The target is an esterase/lipase from Bacillales.

Target sequence: MKYFVEDIFLNGHKQAVLLLHSFTSNAKEMHYVAKMLHNKGYTSYAPNLAGHGASPEQLFASSMEQIWKHSRQAVQFLIDEKYEAITVIGQSLGGVLGIRLANEFPEVKALCIISSPVLERPVEGLEQRVVYYSKRYLQNRGSSEQELEAFLNNHFPRPEEKLIALQQFIVETGKQLHLLKQPLFLAKGMLDEPVFHQSIDIIEQTAQSNIIMKKQYDNSGHLITLGKERQLLTEDIIRFIDGIKKRTV

Starting binder, a nanobody numbered sequentially along its chain: QWQLVESGGGLVQAGGSLRLSCTASGRTVSGHPMGWYRQTAGNEREWVAYILRNGYLLYADSVKGRFTISRDNAKNTVYLQMNSLKPEDTAVYYCAAKVSRRSDGGIIRVRISWGQGTPVTVSS

Folding the sequences together gives this model.
Amino acid sequence: MKYFVEDIFLNGHKQAVLLLHSFTSNAKEMHYVAKMLHNKGYTSYAPNLAGHGASPEQLFASSMEQIWKHSRQAVQFLIDEKYEAITVIGQSLGGVLGIRLANEFPEVKALCIISSPVLERPVEGLEQRVVYYSKRYLQNRGSSEQELEAFLNNHFPRPEEKLIALQQFIVETGKQLHLLKQPLFLAKGMLDEPVFHQSIDIIEQTAQSNIIMKKQYDNSGHLITLGKERQLLTEDIIRFIDGIKKRTV
Amino acid sequence: QWQLVESGGGLVQAGGSLRLSCTASGRTVSGHPMGWYRQTAGNEREWVAYILRNGYLLYADSVKGRFTISRDNAKNTVYLQMNSLKPEDTAVYYCAAKVSRRSDGGIIRVRISWGQGTPVTVSS
């Protein structure tokens, strides 16, 4: 496995779609959806968020402030490229960022939220994601379990501080849902944890959006874009985006 | 036709309490997300509280711990109990209901129905 994942930018002739991946992931998480949207003529942009798409050391060195700033810069890049209409598609953390972006940028005309939390949850789940990511990285380099433990102790000695900042960002974003007015696509995987189901239901009921498409994926866990139903998810997203365009014209 | 009628506003001294009521006709309050907003002159409406279809409660930080939203399905009424009132709570308070209608392709169309408002003045 290579240590670096490149950003995905697929230039099309329709509106731009910004695709934002989950915590501890990278741009590849969004690749299937980005490619399918590009095949329909959309410009697809799936950046690696700050500290993502490379080594765990770079992830540990990043901050939630840098991740937020980078997501804003991704929208600004599309605006600078003269896209007047942007759809943001975010999975988990990516959807949390998407809510904030939609509230800040009028150029964000629609928002797709996949498995995104707006409720506080125990940090242990986020720690497990960091451990899993680090384990995969080190196993691909032939490292032992002892080397993994030493690596985590050396590079991630205060995990609670960073994970608390991420949780605070999530909870604070949930307090801003009443500002959200864009058309929404909401997706939950039925095999996902209850906190994510509840979060999608809260978003649906508290956002001020006039148009909502809400979908359930019976055979999907947390990361629907990587699962068996990713084609169905993408077809539903395309139907949503096309449906909004026809109604606004 | 869905109609929302607020009542219970008035003048109260700082530290006092008021209970606002929002009685609905045409539809049941239990079938919809319900909320309260408030508005001061020259400003946009500010969200105060929600009660969701399943009874889950959400509050703005400025009112958390002082205000309580509740629902009485038998009276088709939503309440806002406002305790420990401050002069900053002075506003016109609006009841809001989110009404959803299914459309083709799994799209849900959502409207917000507003009451006429009930003024609240908190004197120092």

All structures and effects on binding described here are computed predictions, not experimental measurements.

## Round 1: R109Y

Binder R109, in CDR3, lies against target R247, bringing like charges close together. Its mutation to tyrosine is computed to be neutral, so the starting design remains the baseline. Y109 packs against target I211 and R247 and forms a hydrogen bond with the latter. Replacing an apparent repulsion with a hydrogen bond looks attractive, but these contacts bring no clear advantage.

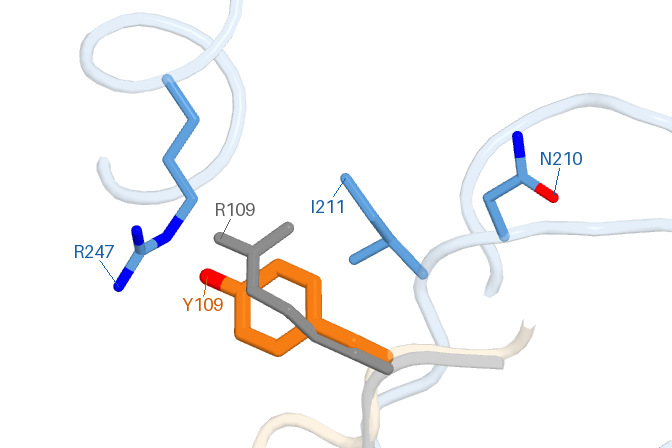
R109Y beside target N210, I211 and R247, with the old side chain in gray, the new one in orange and target residues in blue. Dashes in these pictures mark polar contacts in a single prediction; some don't hold up in repeat predictions, and the text doesn't count them.

## Round 2: R109Q

The same arginine, next to target R247, becomes glutamine, which is polar but uncharged. In silico the variant is level with the baseline, and it is set aside. Q109 only grazes target N210 and R247. Removing the positive charge again makes little difference, suggesting that the neighboring arginines cost little, perhaps because their flexible side chains can move apart.

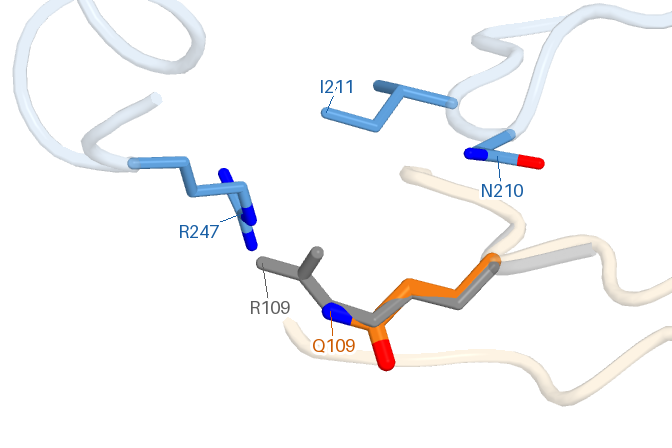
R109Q with target N210, I211 and R247.

## Round 3: N54D

Binder N54, in CDR2, has no lasting contact with the target, and N54D gives it a negative charge with almost no change of shape. The mutation is computed to be favorable and enters the baseline. D54 makes only glancing contact with target Q198, too little to explain the gain. An electrostatic effect is possible, for example on the adjacent binder R53.

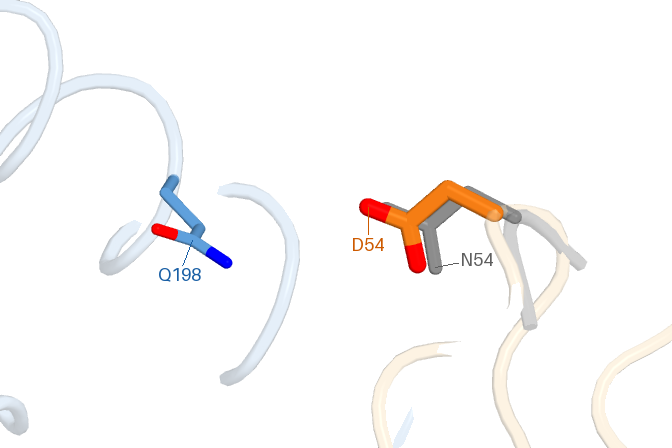
N54D near target Q198.

## Round 4: G105I

G105I puts a branched hydrophobic side chain on a CDR3 glycine that lightly brushes target M213 and K215. The variant underperforms in silico, and glycine stays. I105 skims target M213 and G243 without settling against either. Because isoleucine branches close to the backbone, it may restrict the loop's shape while providing no packing in return.

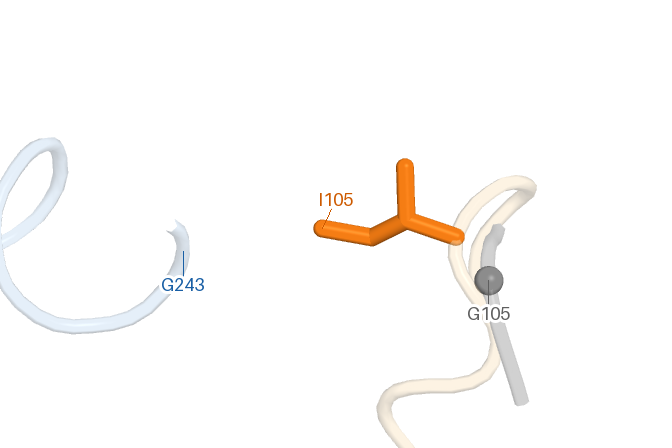
G105I near target G243.

## Round 5: L52I, R53N and G106Y

In CDR2, L52 rests on target I202, Q205 and T206, while R53 forms a salt bridge with target E204 and holds Q205 through packing and a backbone hydrogen bond. G106, in CDR3, sits at the edge of contact with target I212, M213 and K214. Together, L52I, R53N and G106Y are computed to be strongly unfavorable, and none is kept.

I52 no longer reaches T206, and N53 retains the Q205 contacts but loses the salt bridge. Y106 packs against target M213 and R239, and binder D104 gains a salt bridge with target R247. The CDR2 losses plausibly outweigh these additions, although replacing a flexible glycine may carry its own cost.

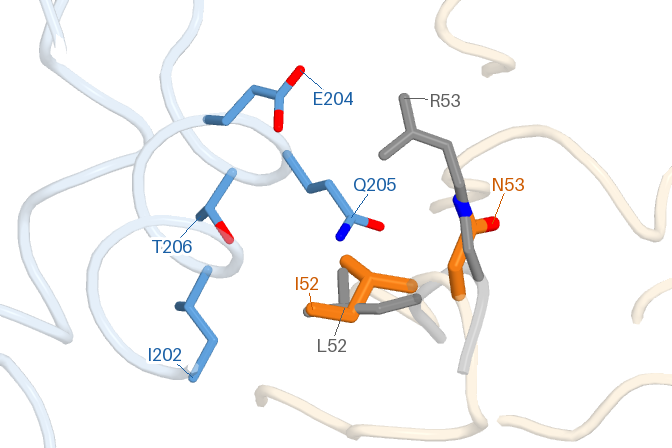
L52I and R53N with target I202, E204, Q205 and T206.

## Round 6: G105Y

Binder G105, with its faint contacts to target M213 and K215, now becomes tyrosine. The computed result is essentially unchanged, and the baseline stands. Y105 leans on target R239. Size alone therefore seems not to explain the isoleucine result: tyrosine branches farther from the backbone, and its packing may repay the lost flexibility.

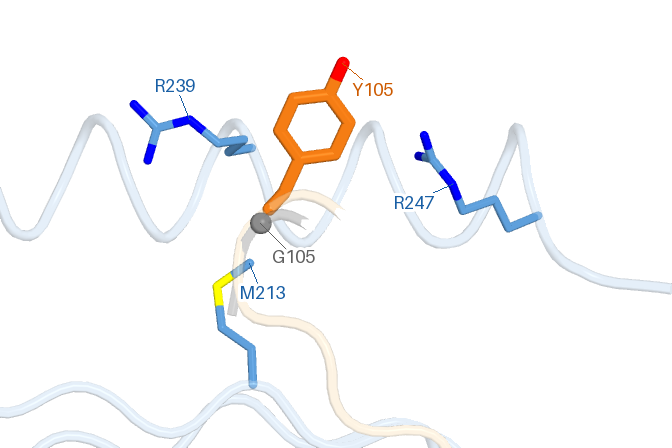
G105Y with target M213, R239 and R247.

## Round 7: R53G, D54E and R109Y

Binder R53 pairs with target E204 and lies along Q205, binder D54 grazes target Q198, and binder R109 now only brushes target N210, I211 and R247. The combination of R53G, D54E and R109Y underperforms the baseline in silico and is dropped.

G53 keeps just the backbone hydrogen bond to Q205, E54 finds no stable partner, and Y109 packs against I211 and R247. Since R109Y alone is neutral in round 1, suspicion falls on CDR2. The missing salt bridge is a likely cause, but its effect cannot be separated from that of D54E.

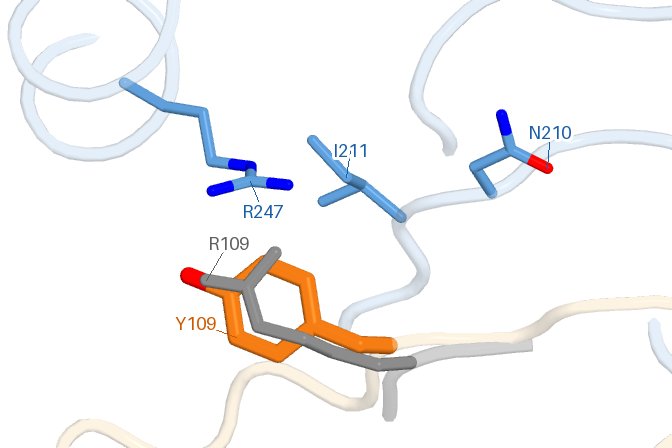
R109Y, one of this round's mutations, with target N210, I211 and R247.

## Round 8: I108Y

I108, in CDR3, packs against target I212, and their backbones are hydrogen bonded. With tyrosine here, the design performs about as well as the baseline in silico, so isoleucine is retained. Y108 preserves both interactions and adds packing and a hydrogen bond with target E204. The new bond may do little more than replace those that the hydroxyl and carboxylate would make with water.

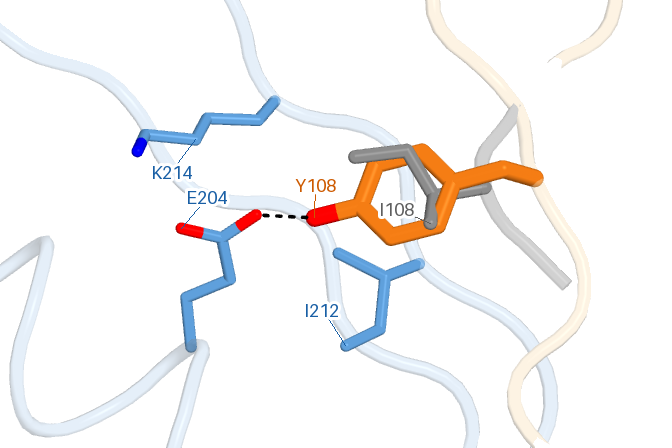
I108Y with target E204, I212 and K214.

## Round 9: R109L

Leucine replaces binder R109, which is in loose contact with target N210, I211 and R247. This variant outperforms the baseline in silico, and R109L is carried forward. L109 touches the same residues just as lightly, so the contacts do not explain the improvement. Charge removal alone is also a poor explanation, given the neutral results for tyrosine and glutamine, although those were obtained without D54. A compact aliphatic side chain may simply suit the surroundings of I211.

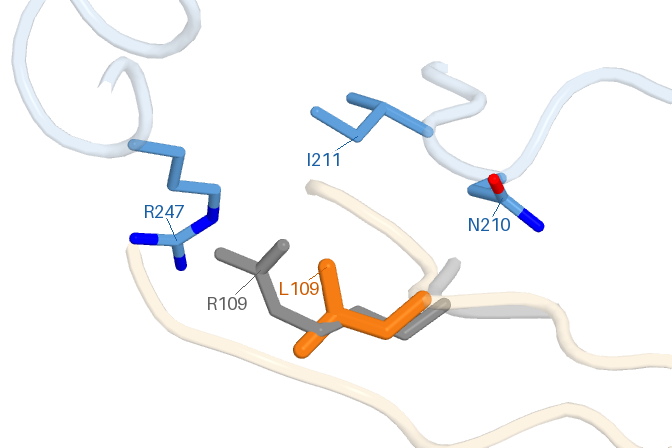
R109L with target N210, I211 and R247.

## Round 10: V110S

V110, in CDR3, hydrogen bonds to target N210 through its backbone and packs against N210 and I212. Mutation to the smaller, polar serine makes no appreciable computed difference and is not adopted. S110 keeps the backbone pairing with N210 and bonds to the backbone of target S209, but gives up the packing. Elsewhere, hydrogen bonds from binder Y50 to target Q208 and from binder K98 to target Q205 disappear. The gain and losses may roughly cancel.

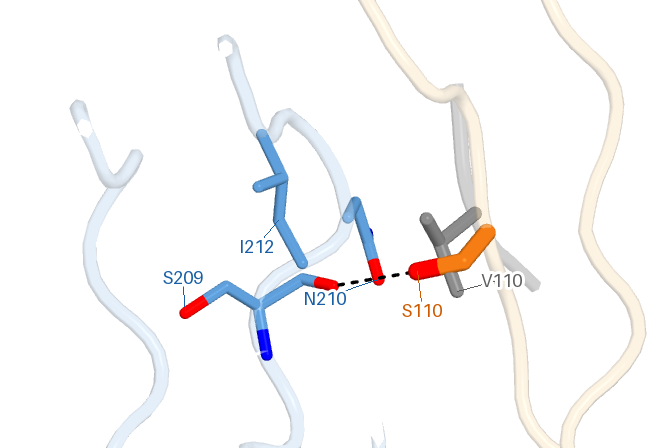
V110S with target S209, N210 and I212.

## Round 11: I107K

Binder I107 makes a hydrophobic contact with target M213, and I107K introduces a charge at this CDR3 position. The mutation is computed to be unfavorable and is discarded. K107 leaves M213 for target G243, lying against it and hydrogen bonding to its backbone. This probably fails to compensate for the nonpolar contact, and nearby target R247 may make a positive charge less welcome.

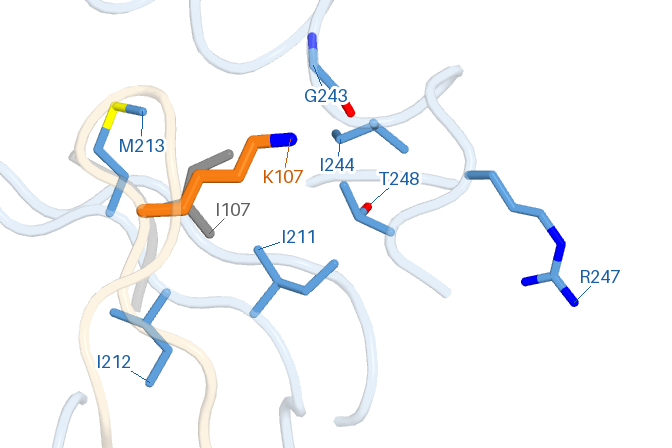
I107K among target I211, I212, M213, G243, I244, R247 and T248.

## Round 12: I108N

Binder I108, which meets target I212 through both side chain and backbone, becomes asparagine. The design ties approximately with the baseline in silico, and I108 stays. N108 loses the packing but keeps the backbone hydrogen bond. Taken with I108Y, this suggests that the position contributes mainly through its backbone, leaving considerable freedom in the side chain.

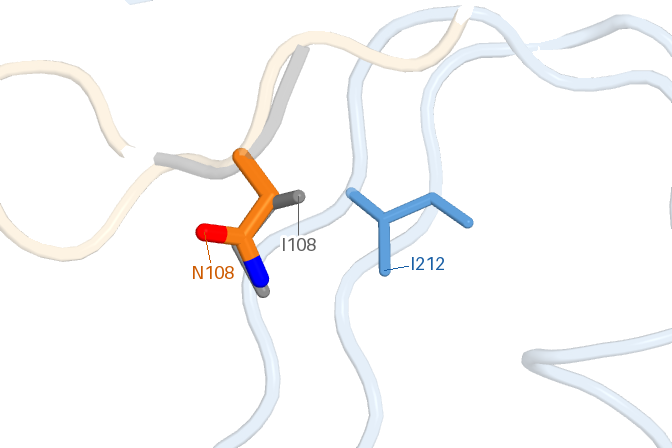
I108N beside target I212.

## Round 13: G31D, S103L and V110N

G31, in CDR1, has no persistent target contact. In CDR3, S103 hydrogen bonds to target R247, while V110 pairs with the backbone of target N210 and rests on N210 and I212. G31D, S103L and V110N are jointly computed to be favorable, and all three join the baseline.

D31 still lacks a steady partner, and L103 only grazes R247. N110 keeps the backbone pairing and packing with N210 and adds a hydrogen bond to the backbone of target S209. Binder Y50 and L52 gain packing with target H178 and T206, respectively, and the backbone of binder G105 bonds to target K215. Asparagine may combine the polar bond seen with serine and part of valine's packing, but no single mutation can be credited.

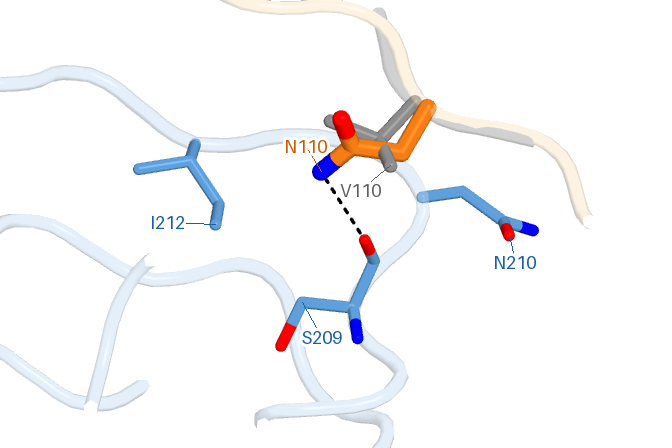
V110N with target S209, N210 and I212.

## Round 14: P33Y

P33, in CDR1, sits against target Q205, and P33Y exchanges its small, rigid ring for a large aromatic side chain. In silico the variant underperforms by a wide margin, so proline remains. Y33 still contacts Q205, but binder L52 loses its packing with target T206, and binder K64 comes close to the like-charged target K175. The added bulk, or the loss of proline's backbone constraint, may shift how the nanobody sits.

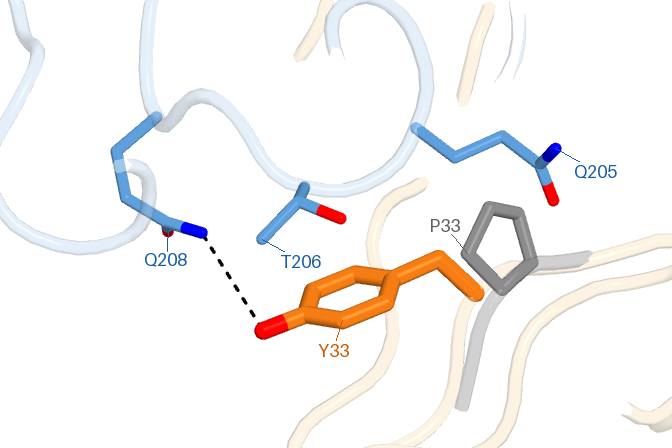
P33Y with target Q205, T206 and Q208.

## Round 15: P33L, Y50L and L52Q

Binder P33 touches target Q205. Binder Y50 packs against target H178 and T206 and hydrogen bonds to Q208, while binder L52 covers target I202, Q205 and T206. The set P33L, Y50L and L52Q is computed to be highly unfavorable and is rejected.

L33 moves to T206, L50 retains only H178, and Q52 retains only T206. Binder R53 loses its salt bridge to target E204 and its backbone bond to Q205, and binder Y56 leaves I202. New packing of binder L58 on H178 and binder I107 on target I211 does not make up the difference. The pattern suggests a closely fitted patch whose residues position one another, though each mutation's share is unknown.

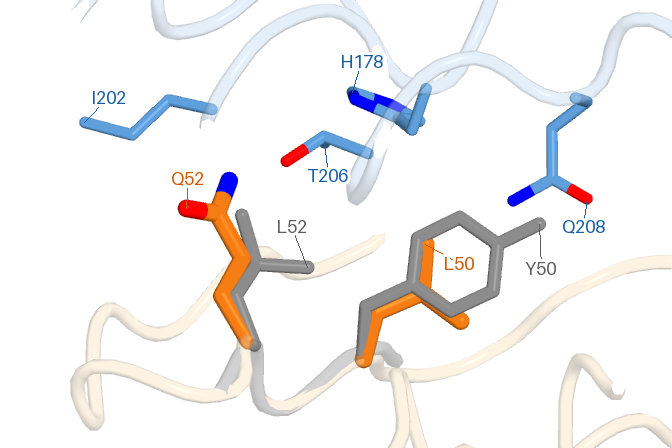
Y50L and L52Q with target H178, I202, T206 and Q208, the old binder superimposed on the new pose.

## Round 16: I107W

Tryptophan replaces binder I107, enlarging the hydrophobic side chain that rests on target M213. The mutation is computed to be about neutral, leaving the baseline unchanged. W107 keeps M213 and spreads across target I211, F240, G243 and R247, yet the broader contact brings no evident benefit. Isoleucine and tryptophan both reach M213 whereas lysine does not, so nonpolar contact there may matter more than total area.

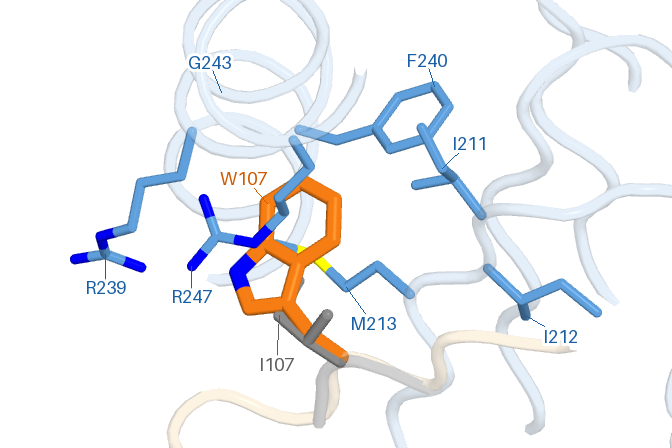
I107W among target I211, I212, M213, R239, F240, G243 and R247.

## The resulting design

The best design is the baseline from round 13, carrying G31D, N54D, S103L, R109L and V110N. It outperforms the starting nanobody by a large margin in silico, and its interface is predicted with confidence.

Final sequence: QWQLVESGGGLVQAGGSLRLSCTASGRTVSDHPMGWYRQTAGNEREWVAYILRDGYLLYADSVKGRFTISRDNAKNTVYLQMNSLKPEDTAVYYCAAKVSRRLDGGIILNRISWGQGTPVTVSS

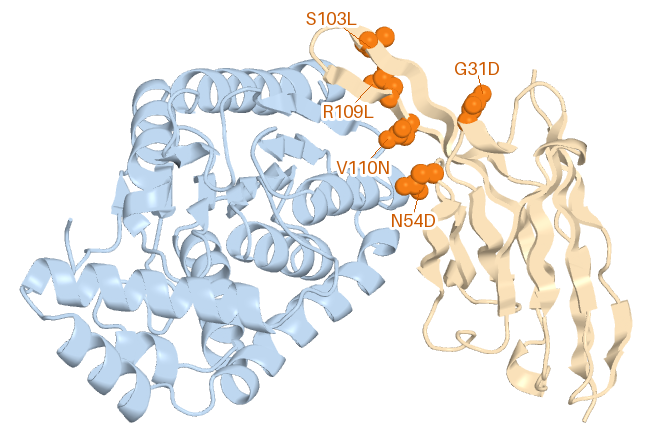
The final complex, with the target in pale blue, the binder in pale orange and side chains that differ from the start as orange spheres.

## What the target wants from a binder

The predictions favor a close fit around target I202, E204, Q205 and T206, which lie in a helix. The binder supplies a compact P33, an aromatic Y50 that also bonds to target Q208, a hydrophobic L52 and a positive R53 facing E204. Only P33 is varied alone, so the evidence for the others comes from combined mutations. Binder K98 bonds to the target backbone here, and binder R102 also pairs with E204, though neither is varied.

Along target S209 to K215, the predictions favor backbone hydrogen bonds from binder positions 105, 106, 108 and 110, with a nonpolar side chain at 107 against target M213. Positions 108 and 110 accept both polar and nonpolar residues. Aspartate at 54 and leucine at 109 each improve the computed result despite slight contact, while D31, L103 and N110 are supported only as a group.

The models argue against tyrosine at binder position 33, isoleucine at 105, lysine at 107, and combinations that break the R53 salt bridge or loosen the packing around L52. Larger aromatic residues at 105, 107, 108 and 109 are tolerated, but their extra contacts bring no clear gain in predicted binding.